# Side-chain swaps in a minibinder against a DUF3052 domain-containing protein

The target is a DUF3052 domain-containing protein from Actinomycetaceae.

Target sequence: MSGSTAGEAYGFTQGAIVQEFGYDDDVAFELREGIETATGVELEDEDYRGAADGVLAWWRSDDGDVDDLTDYLVDVAASLDSDGAVVWLVVPAAREKLHVPTDDVNDAAKTAGMSVTRSMGVGVHWTAYRVTVSRSR

Starting binder: MSEEELSESERRRLRRVNRRRILKELFTAEERKRIYRKFSPQELGELFRLVEDEGMSEEEFRRKVRRLLAQ

The predicted pose of the binder on its target:
Amino acid sequence: MSGSTAGEAYGFTQGAIVQEFGYDDDVAFELREGIETATGVELEDEDYRGAADGVLAWWRSDDGDVDDLTDYLVDVAASLDSDGAVVWLVVPAAREKLHVPTDDVNDAAKTAGMSVTRSMGVGVHWTAYRVTVSRSR
Amino acid sequence: MSEEELSESERRRLRRVNRRRILKELFTAEERKRIYRKFSPQELGELFRLVEDEGMSEEEFRRKVRRLLAQ
Repeated sequence: MSGSTAGEAYGFTQGAIVQEFGYDDDVAFELREGIETATGVELEDEDYRGAADGVLAWWRSDDGDVDDLTDYLVDVAASLDSDGAVVWLVVPAAREKLHVPTDDVNDAAKTAGMSVTRSMGVGVHWTAYRVTVSRSR
Repeated sequence: MSEEELSESERRRLRRVNRRRILKELFTAEERKRIYRKFSPQELGELFRLVEDEGMSEEEFRRKVRRLLAQ
């Protein structure tokens, strides 16, 4: 088997169920395809009600303020059923009109009981943040 | 809700909410998976603009999308 796919760089492997939130006509098609190639299954949409292994969530600055982003992270993580499950929050890159500041992402994640553990570019228009549940007592 | 009184940013957000509602109300989960597989994001956006900008009814949209899925 040859090397990693784009989906594997996001931590998704064969058979993983990934639920997608915030789809619209601006999303990065190549990321969606990369994840589906890695998992071998189509992404679930917002109406999926089963357990998921991961979340792909798109958010733009006109979807709301940092408090709304906090609520969004709580909502999109609700279907995850285990420790180590991951939310990839994808926002417009810093030079885009609808960009989301990294500080807002960090603040929203912290308030939601999560932490940003990685970031990476998706094409030239998006930044993806890996957000995981913080271990707490 | 009056679109004439909304900012451009609020109008875009409402558009996204409405697109999500239309997909949920007019199509089954299996049909939505076929939609996402059949159409790129841009192509699906073009189909939605028939409703948003060109006066197509939601029922006409449903029929058109189902016809395209059958091809």

None of these binders has been made or tested; all structures and effects on binding are predictions.

## Trial 1: Arg20 to Leu

Arg20, in the binder's first helix, rests against target Glu46 and forms salt bridges with Glu46 and Asp47. With leucine in its place, the design ranks far lower than the starting binder, which remains the reference, the best design so far. The variant has no reliably predicted binding position. In this starting context, lost charge pairing is a plausible cause, though leucine itself may also fit poorly.

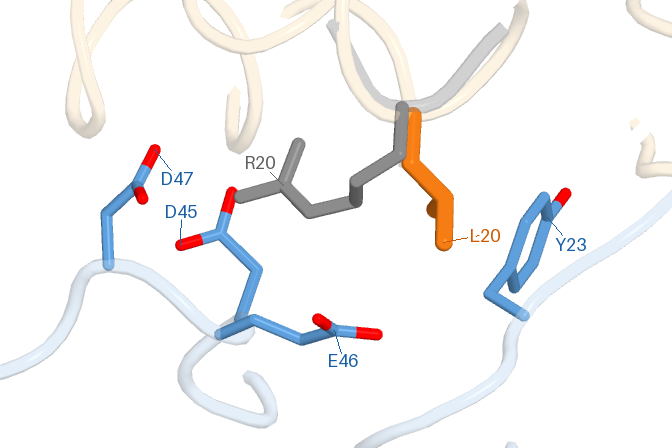
Arg20 to Leu, overlaid on the reference pose, with the old side chain in gray, the new one in orange, and target Tyr23, Asp45, Glu46 and Asp47 in blue. Only one of the repeated predictions is pictured each time, with dashes for its possible hydrogen bonds; the text follows the consensus of the predictions, so the two can differ.

## Trial 2: Arg37 to Asn

In the binder's second helix, Arg37 makes a salt bridge with target Glu42. The swap to asparagine is computed to be strongly unfavorable. No convincing complex emerges, probably because a short, neutral amide offers neither the reach nor the charge to pair with that glutamate.

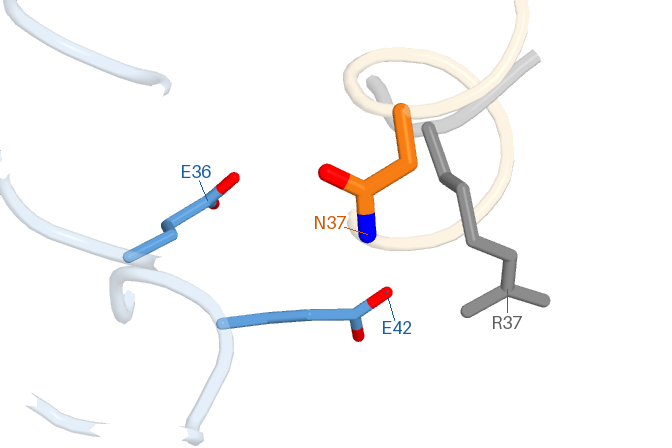
Arg37 to Asn, overlaid on the reference pose, with target Glu36 and Glu42.

## Trial 3: Gln42 to Glu

Gln42, in the binder's third helix, only grazes target Asp25. The glutamate variant ranks higher and becomes the reference. The new side chain is just as marginally in touch with Asp25, so the contacts do not explain why an added negative charge helps near an acidic residue.

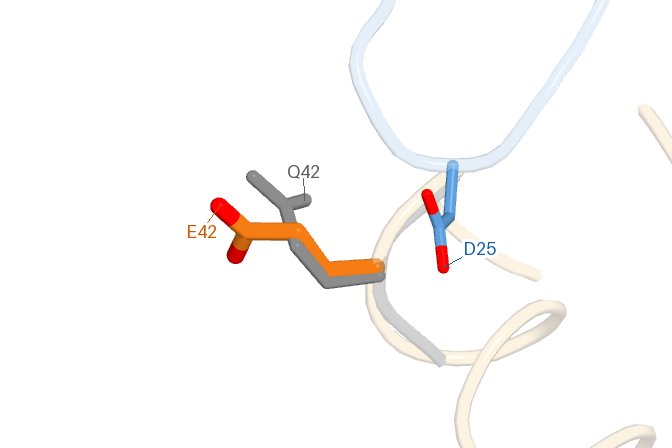
Gln42 to Glu, shown with target Asp25.

## Trial 4: Arg16 to Asn

From the binder's first helix, Arg16 forms salt bridges with target Asp62 and Asp63 and lies against Asp24 and the like-charged Arg60. Asparagine here ranks far worse than the reference. The binder can no longer be placed with confidence, which suggests that arginine's pairing with the aspartates outweighs any repulsion from target Arg60.

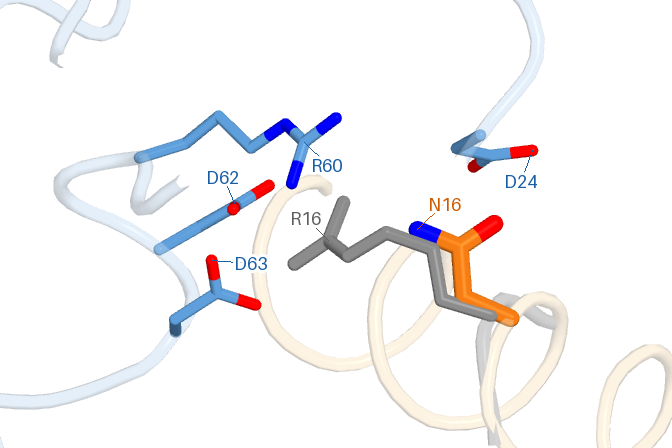
Arg16 to Asn, set on the reference pose among target Asp24, Arg60, Asp62 and Asp63.

## Trial 5: Tyr36 to Lys

Tyr36, in the binder's second helix, sits against target Tyr23 and Asp45 and hydrogen-bonds to the latter. Swapping it for lysine is computed to be favorable, and the change is carried forward.

Lys36 keeps the contact with Tyr23 but gives up Asp45 and lies near the positive target Arg32. Binder Glu30 also comes close to a like charge, target Glu42. These contacts do not account for the gain, although extra positive charge may suit so acidic a surface overall.

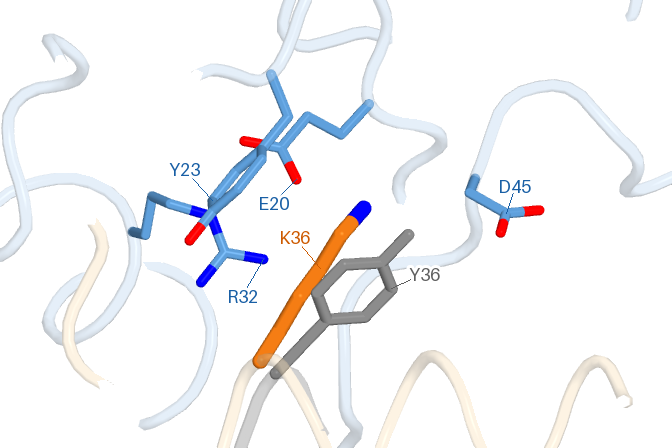
Tyr36 to Lys, with target Glu20, Tyr23, Arg32 and Asp45.

## Trial 6: Ser40 to Leu

Ser40 lies in the loop between the binder's second and third helices, in faint contact with target Tyr23. Leucine ranks better, giving a new reference. Leu40 settles against target Phe29, and the likely benefit is that its nonpolar side chain covers part of the aromatic ring, extending the hydrophobic contact made by binder Pro41.

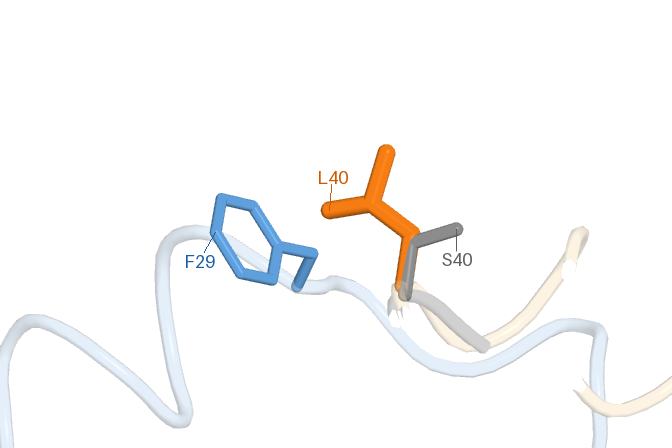
Ser40 to Leu, shown with target Phe29.

## Trial 7: Gly45 to Phe

Gly45, in the binder's third helix, scarcely meets target Asp25. Putting phenylalanine there makes the design rank far lower. The ring presses on Asp25, while binder Arg49 loses its salt bridge to that residue and binder Pro41 loses contact with target Tyr23. A bulky nonpolar group probably crowds the carboxylate and disturbs the packing nearby.

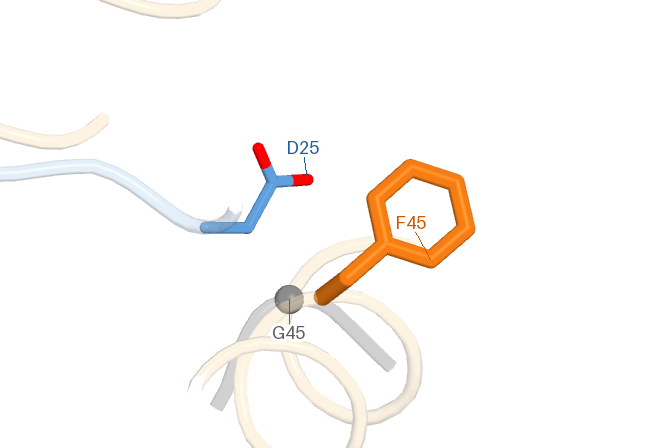
Gly45 to Phe, shown with target Asp25.

## Trial 8: Arg16 to Tyr

This swap puts tyrosine in place of binder Arg16, which pairs with target Asp62 and Asp63 and leans on Asp24 and Arg60. It is computed to be highly unfavorable, and no dependable bound arrangement is found. Since a large aromatic residue fails as the small asparagine does, the position appears to need arginine's charge and reach.

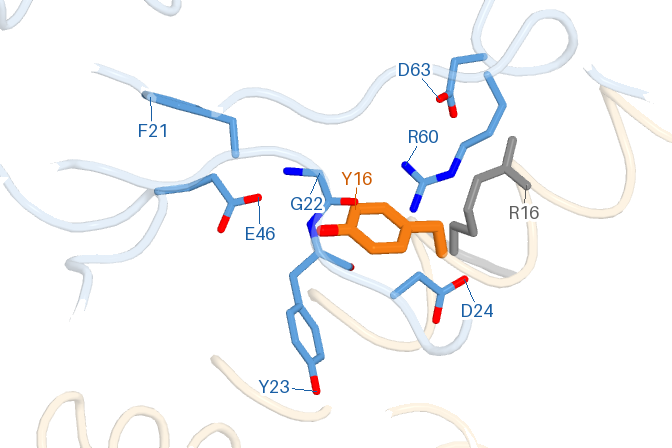
Arg16 to Tyr, overlaid on the reference pose, with target residues including Tyr23, Asp24, Arg60 and Asp63.

## Trial 9: Arg20 to Val

In the current reference, binder Arg20 has lost its original salt bridges and only brushes target Gly22, Tyr23 and Glu46. A swap to valine ranks about the same and is not adopted. Val20 rests against Glu46.

The contrast with leucine in the first trial may reflect the changed background, where arginine has little left to lose. Because both the replacement and the reference differ, their effects cannot be separated.

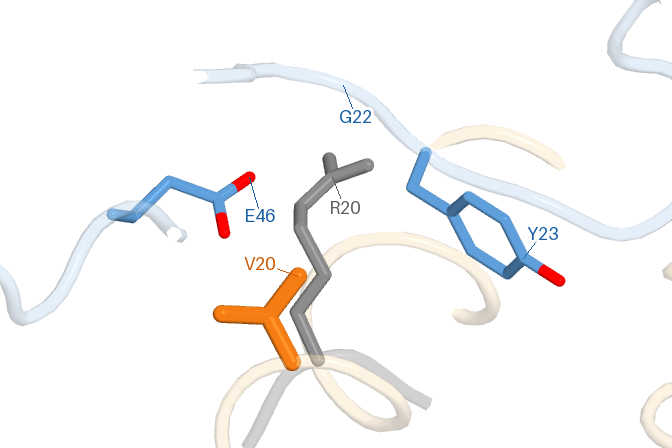
Arg20 to Val, with target Gly22, Tyr23 and Glu46.

## Trial 10: Lys24 to His

Lys24, in the binder's first helix, lies against target Asp47 and forms a salt bridge with it. Histidine leaves the ranking essentially unchanged, so lysine stays. His24 contacts target Asp45 and Asp47 and hydrogen-bonds to Asp47, which may make up for the missing ion pair.

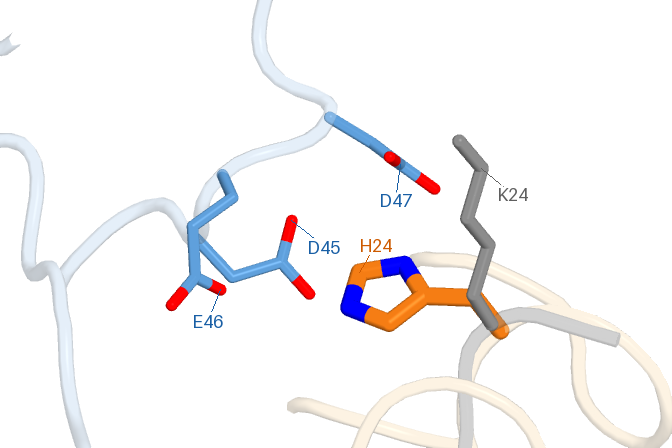
Lys24 to His, with target Asp45, Glu46 and Asp47.

## Trial 11: Arg49 to Lys

Arg49 reaches from the binder's third helix to form a salt bridge with target Asp25. The lysine variant ranks about level with the reference, which keeps arginine. Lys49 makes no lasting contact with the target, and binder Lys36 comes near target Arg32. The bridge seems dispensable, perhaps because binder Arg19 also pairs with Asp25.

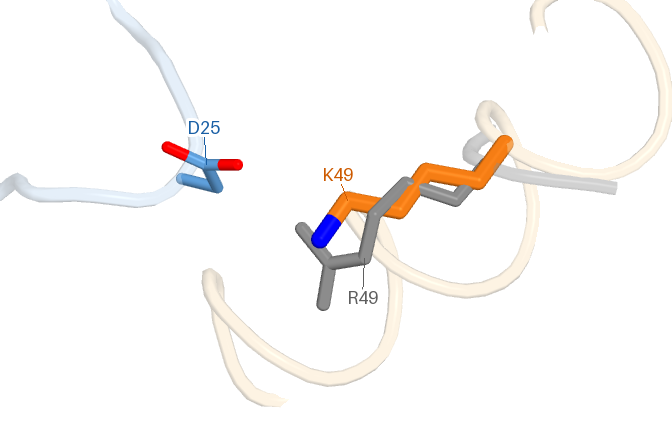
Arg49 to Lys, shown with target Asp25.

## Trial 12: Gly45 to Ala

Alanine adds a methyl group at binder Gly45, which has only glancing contact with target Asp25. The design ranks worse.

Ala45 packs against Asp25, and contacts shift along the binder's first helix. Its Glu8 and Arg15 gain salt bridges to target Lys97 and Asp25, respectively, and its Arg12 meets target Leu98. Meanwhile binder Arg13 leaves target Asp63, binder Arg16 stops packing against target Arg60, and binder Arg19 loses its bridge to target Asp24. Taken with the larger penalty for phenylalanine, this suggests there is little room for a side chain here.

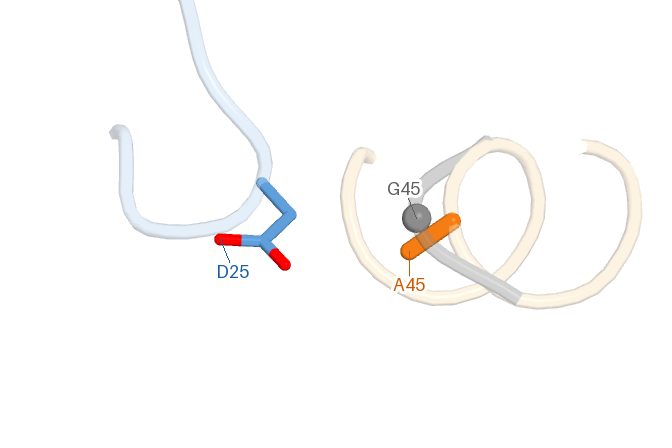
Gly45 to Ala, shown with target Asp25.

## Trial 13: Lys33 to Arg

Lys33, in the binder's second helix, lies along target Glu42 and forms a salt bridge with Glu44. Arginine is computed to be unfavorable. Arg33 preserves those interactions and adds a bridge to target Glu42, while binder Arg20 gains packing against target Glu46. The contacts leave the drop unexplained; an added salt bridge does not guarantee a better ranking.

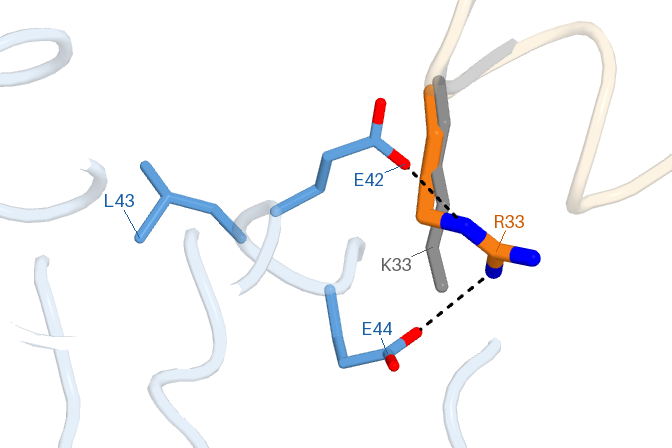
Lys33 to Arg, with target Glu42, Leu43 and Glu44.

## Trial 14: Pro41 to Ser

At the start of the binder's third helix, Pro41 nestles among target Tyr23, Asp25, Val27 and Phe29. Serine ranks much lower. It retains only the Asp25 contact, while binder Arg37 gains packing against target Glu42. The small polar side chain probably cannot cover this largely hydrophobic patch, and the backbone may also miss proline's rigidity.

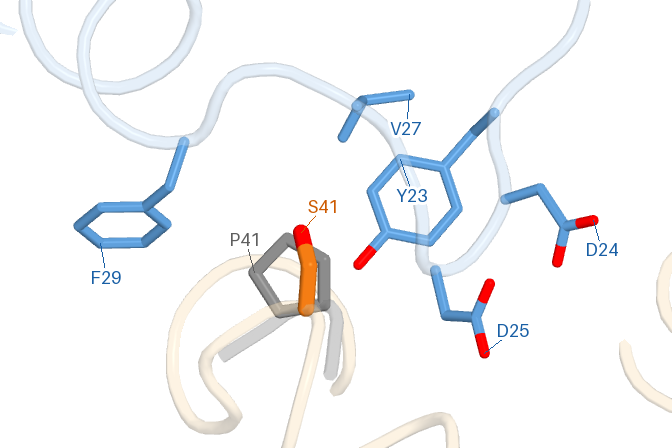
Pro41 to Ser, with target Tyr23, Asp24, Asp25, Val27 and Phe29.

## Trial 15: Arg32 to Glu

The binder's Arg32, in its second helix, forms salt bridges with target Asp45 and Asp47. Reversing its charge with glutamate is computed to be strongly unfavorable. Glu32 sits near Asp45, so attraction has probably turned into repulsion.

Contacts also move in the binder's first helix: Ser9 meets target Asp62, Arg13 hydrogen-bonds to the backbone of target Asp63, and Arg16 bridges to target Asp24 while no longer packing against target Arg60.

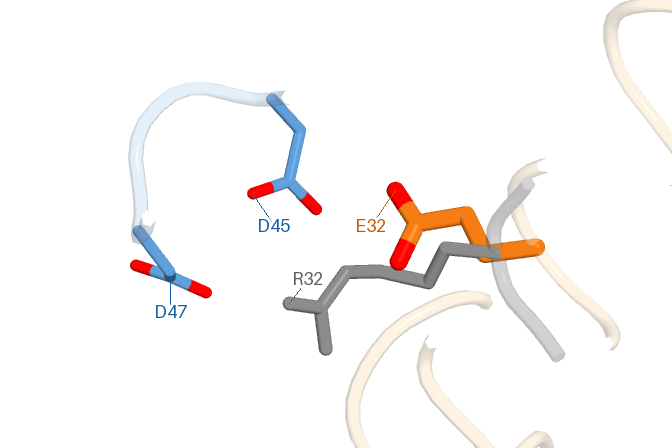
Arg32 to Glu, with target Asp45 and Asp47.

## Trial 16: Arg32 to Asp

Here the shorter acid, aspartate, replaces binder Arg32, the partner of target Asp45 and Asp47. The variant ranks far worse. Asp32 loses the salt bridges and remains near Asp45, while binder Arg37 picks up packing against target Glu42. Similar results with both acids point to charge as the likely problem.

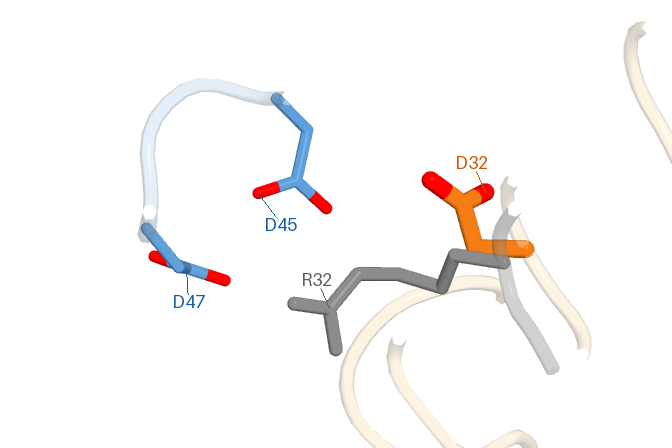
Arg32 to Asp, with target Asp45 and Asp47.

## Trial 17: Arg19 to Glu

Arg19, in the binder's first helix, pairs with the adjacent target residues Asp24 and Asp25. With glutamate, the design ranks far lower, and its placement on the target becomes uncertain. The swap presumably removes the salt bridges and points a negative charge at an already acidic loop.

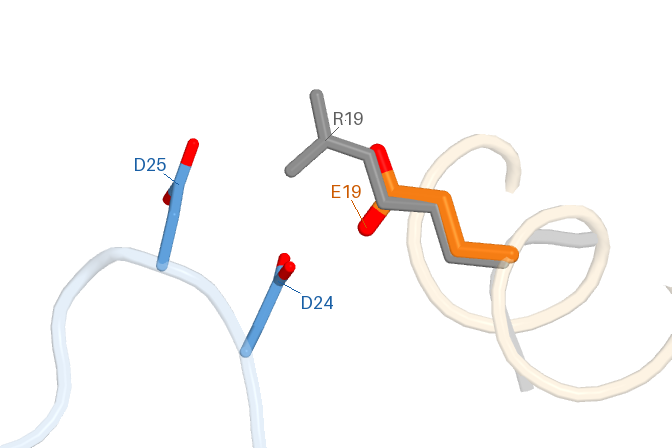
Arg19 to Glu, set on the reference pose beside target Asp24 and Asp25.

## Trial 18: Arg13 to Ala

Arg13, also in the binder's first helix, rests against target Asp63. Trimming it to alanine is computed to be roughly neutral, and the reference stands. Ala13 just skims target Asp62, and binder Lys36 comes near target Arg32. Arg13 makes no salt bridge in the reference, which may be why it is easier to spare than Arg16.

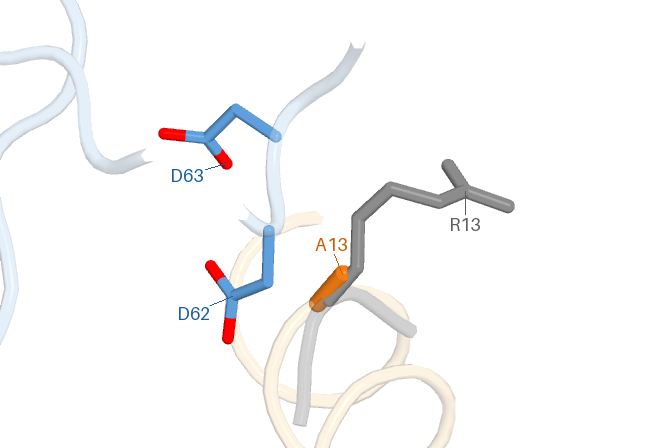
Arg13 to Ala, with target Asp62 and Asp63.

## Trial 19: Lys33 to Ile

Isoleucine replaces binder Lys33, which contacts target Glu42 and pairs with Glu44. The design ranks much worse and yields no trustworthy docked structure. A branched nonpolar residue cannot form that ion pair. Given the smaller setback with arginine, the site likely favors both positive charge and lysine's slender shape.

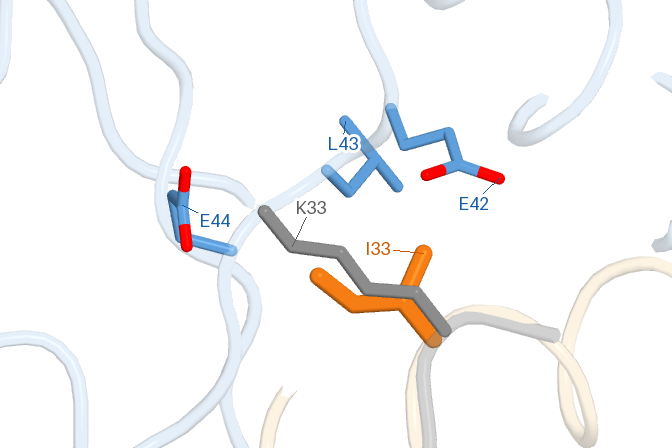
Lys33 to Ile, overlaid on the reference pose, with target Glu42, Leu43 and Glu44.

## The resulting design

The best design carries Gln42 to Glu, Tyr36 to Lys and Ser40 to Leu. It ranks far higher than the starting binder, and its interface is predicted with confidence.

Final binder: MSEEELSESERRRLRRVNRRRILKELFTAEERKRIKRKFLPEELGELFRLVEDEGMSEEEFRRKVRRLLAQ

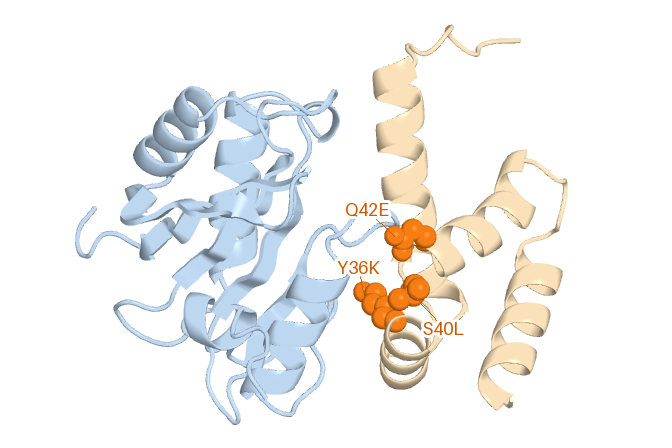
The whole final complex, with the target in pale blue, the binder in pale orange and the side chains that differ from the start as orange spheres.

## What this target wants from a binder

The predictions favor long, positive side chains facing the target's acidic groups. On the binder, the key residues are Arg16 for target Asp62 and Asp63, Arg19 for target Asp24 and Asp25, Arg32 for target Asp45 and Asp47, Lys33 for target Glu44, and Arg37 for target Glu36 and Glu42.

They also favor nonpolar cover for target Tyr23, Val27 and Phe29, supplied by binder Pro41 and Leu40, alongside Leu44, which no trial varies. Binder Lys36 and Glu42 are preferred for less evident reasons. Binder positions 13, 24 and 49 each tolerate the swap tried, and position 20 accepts valine in the improved design, although leucine there is strongly disfavored in the starting one.

The predictions argue against acids at binder positions 19 and 32, the neutral replacements tried at 16, 33 and 37, arginine at 33, and serine at 41. At binder position 45, next to target Asp25, they favor keeping glycine, since even a methyl group lowers the ranking.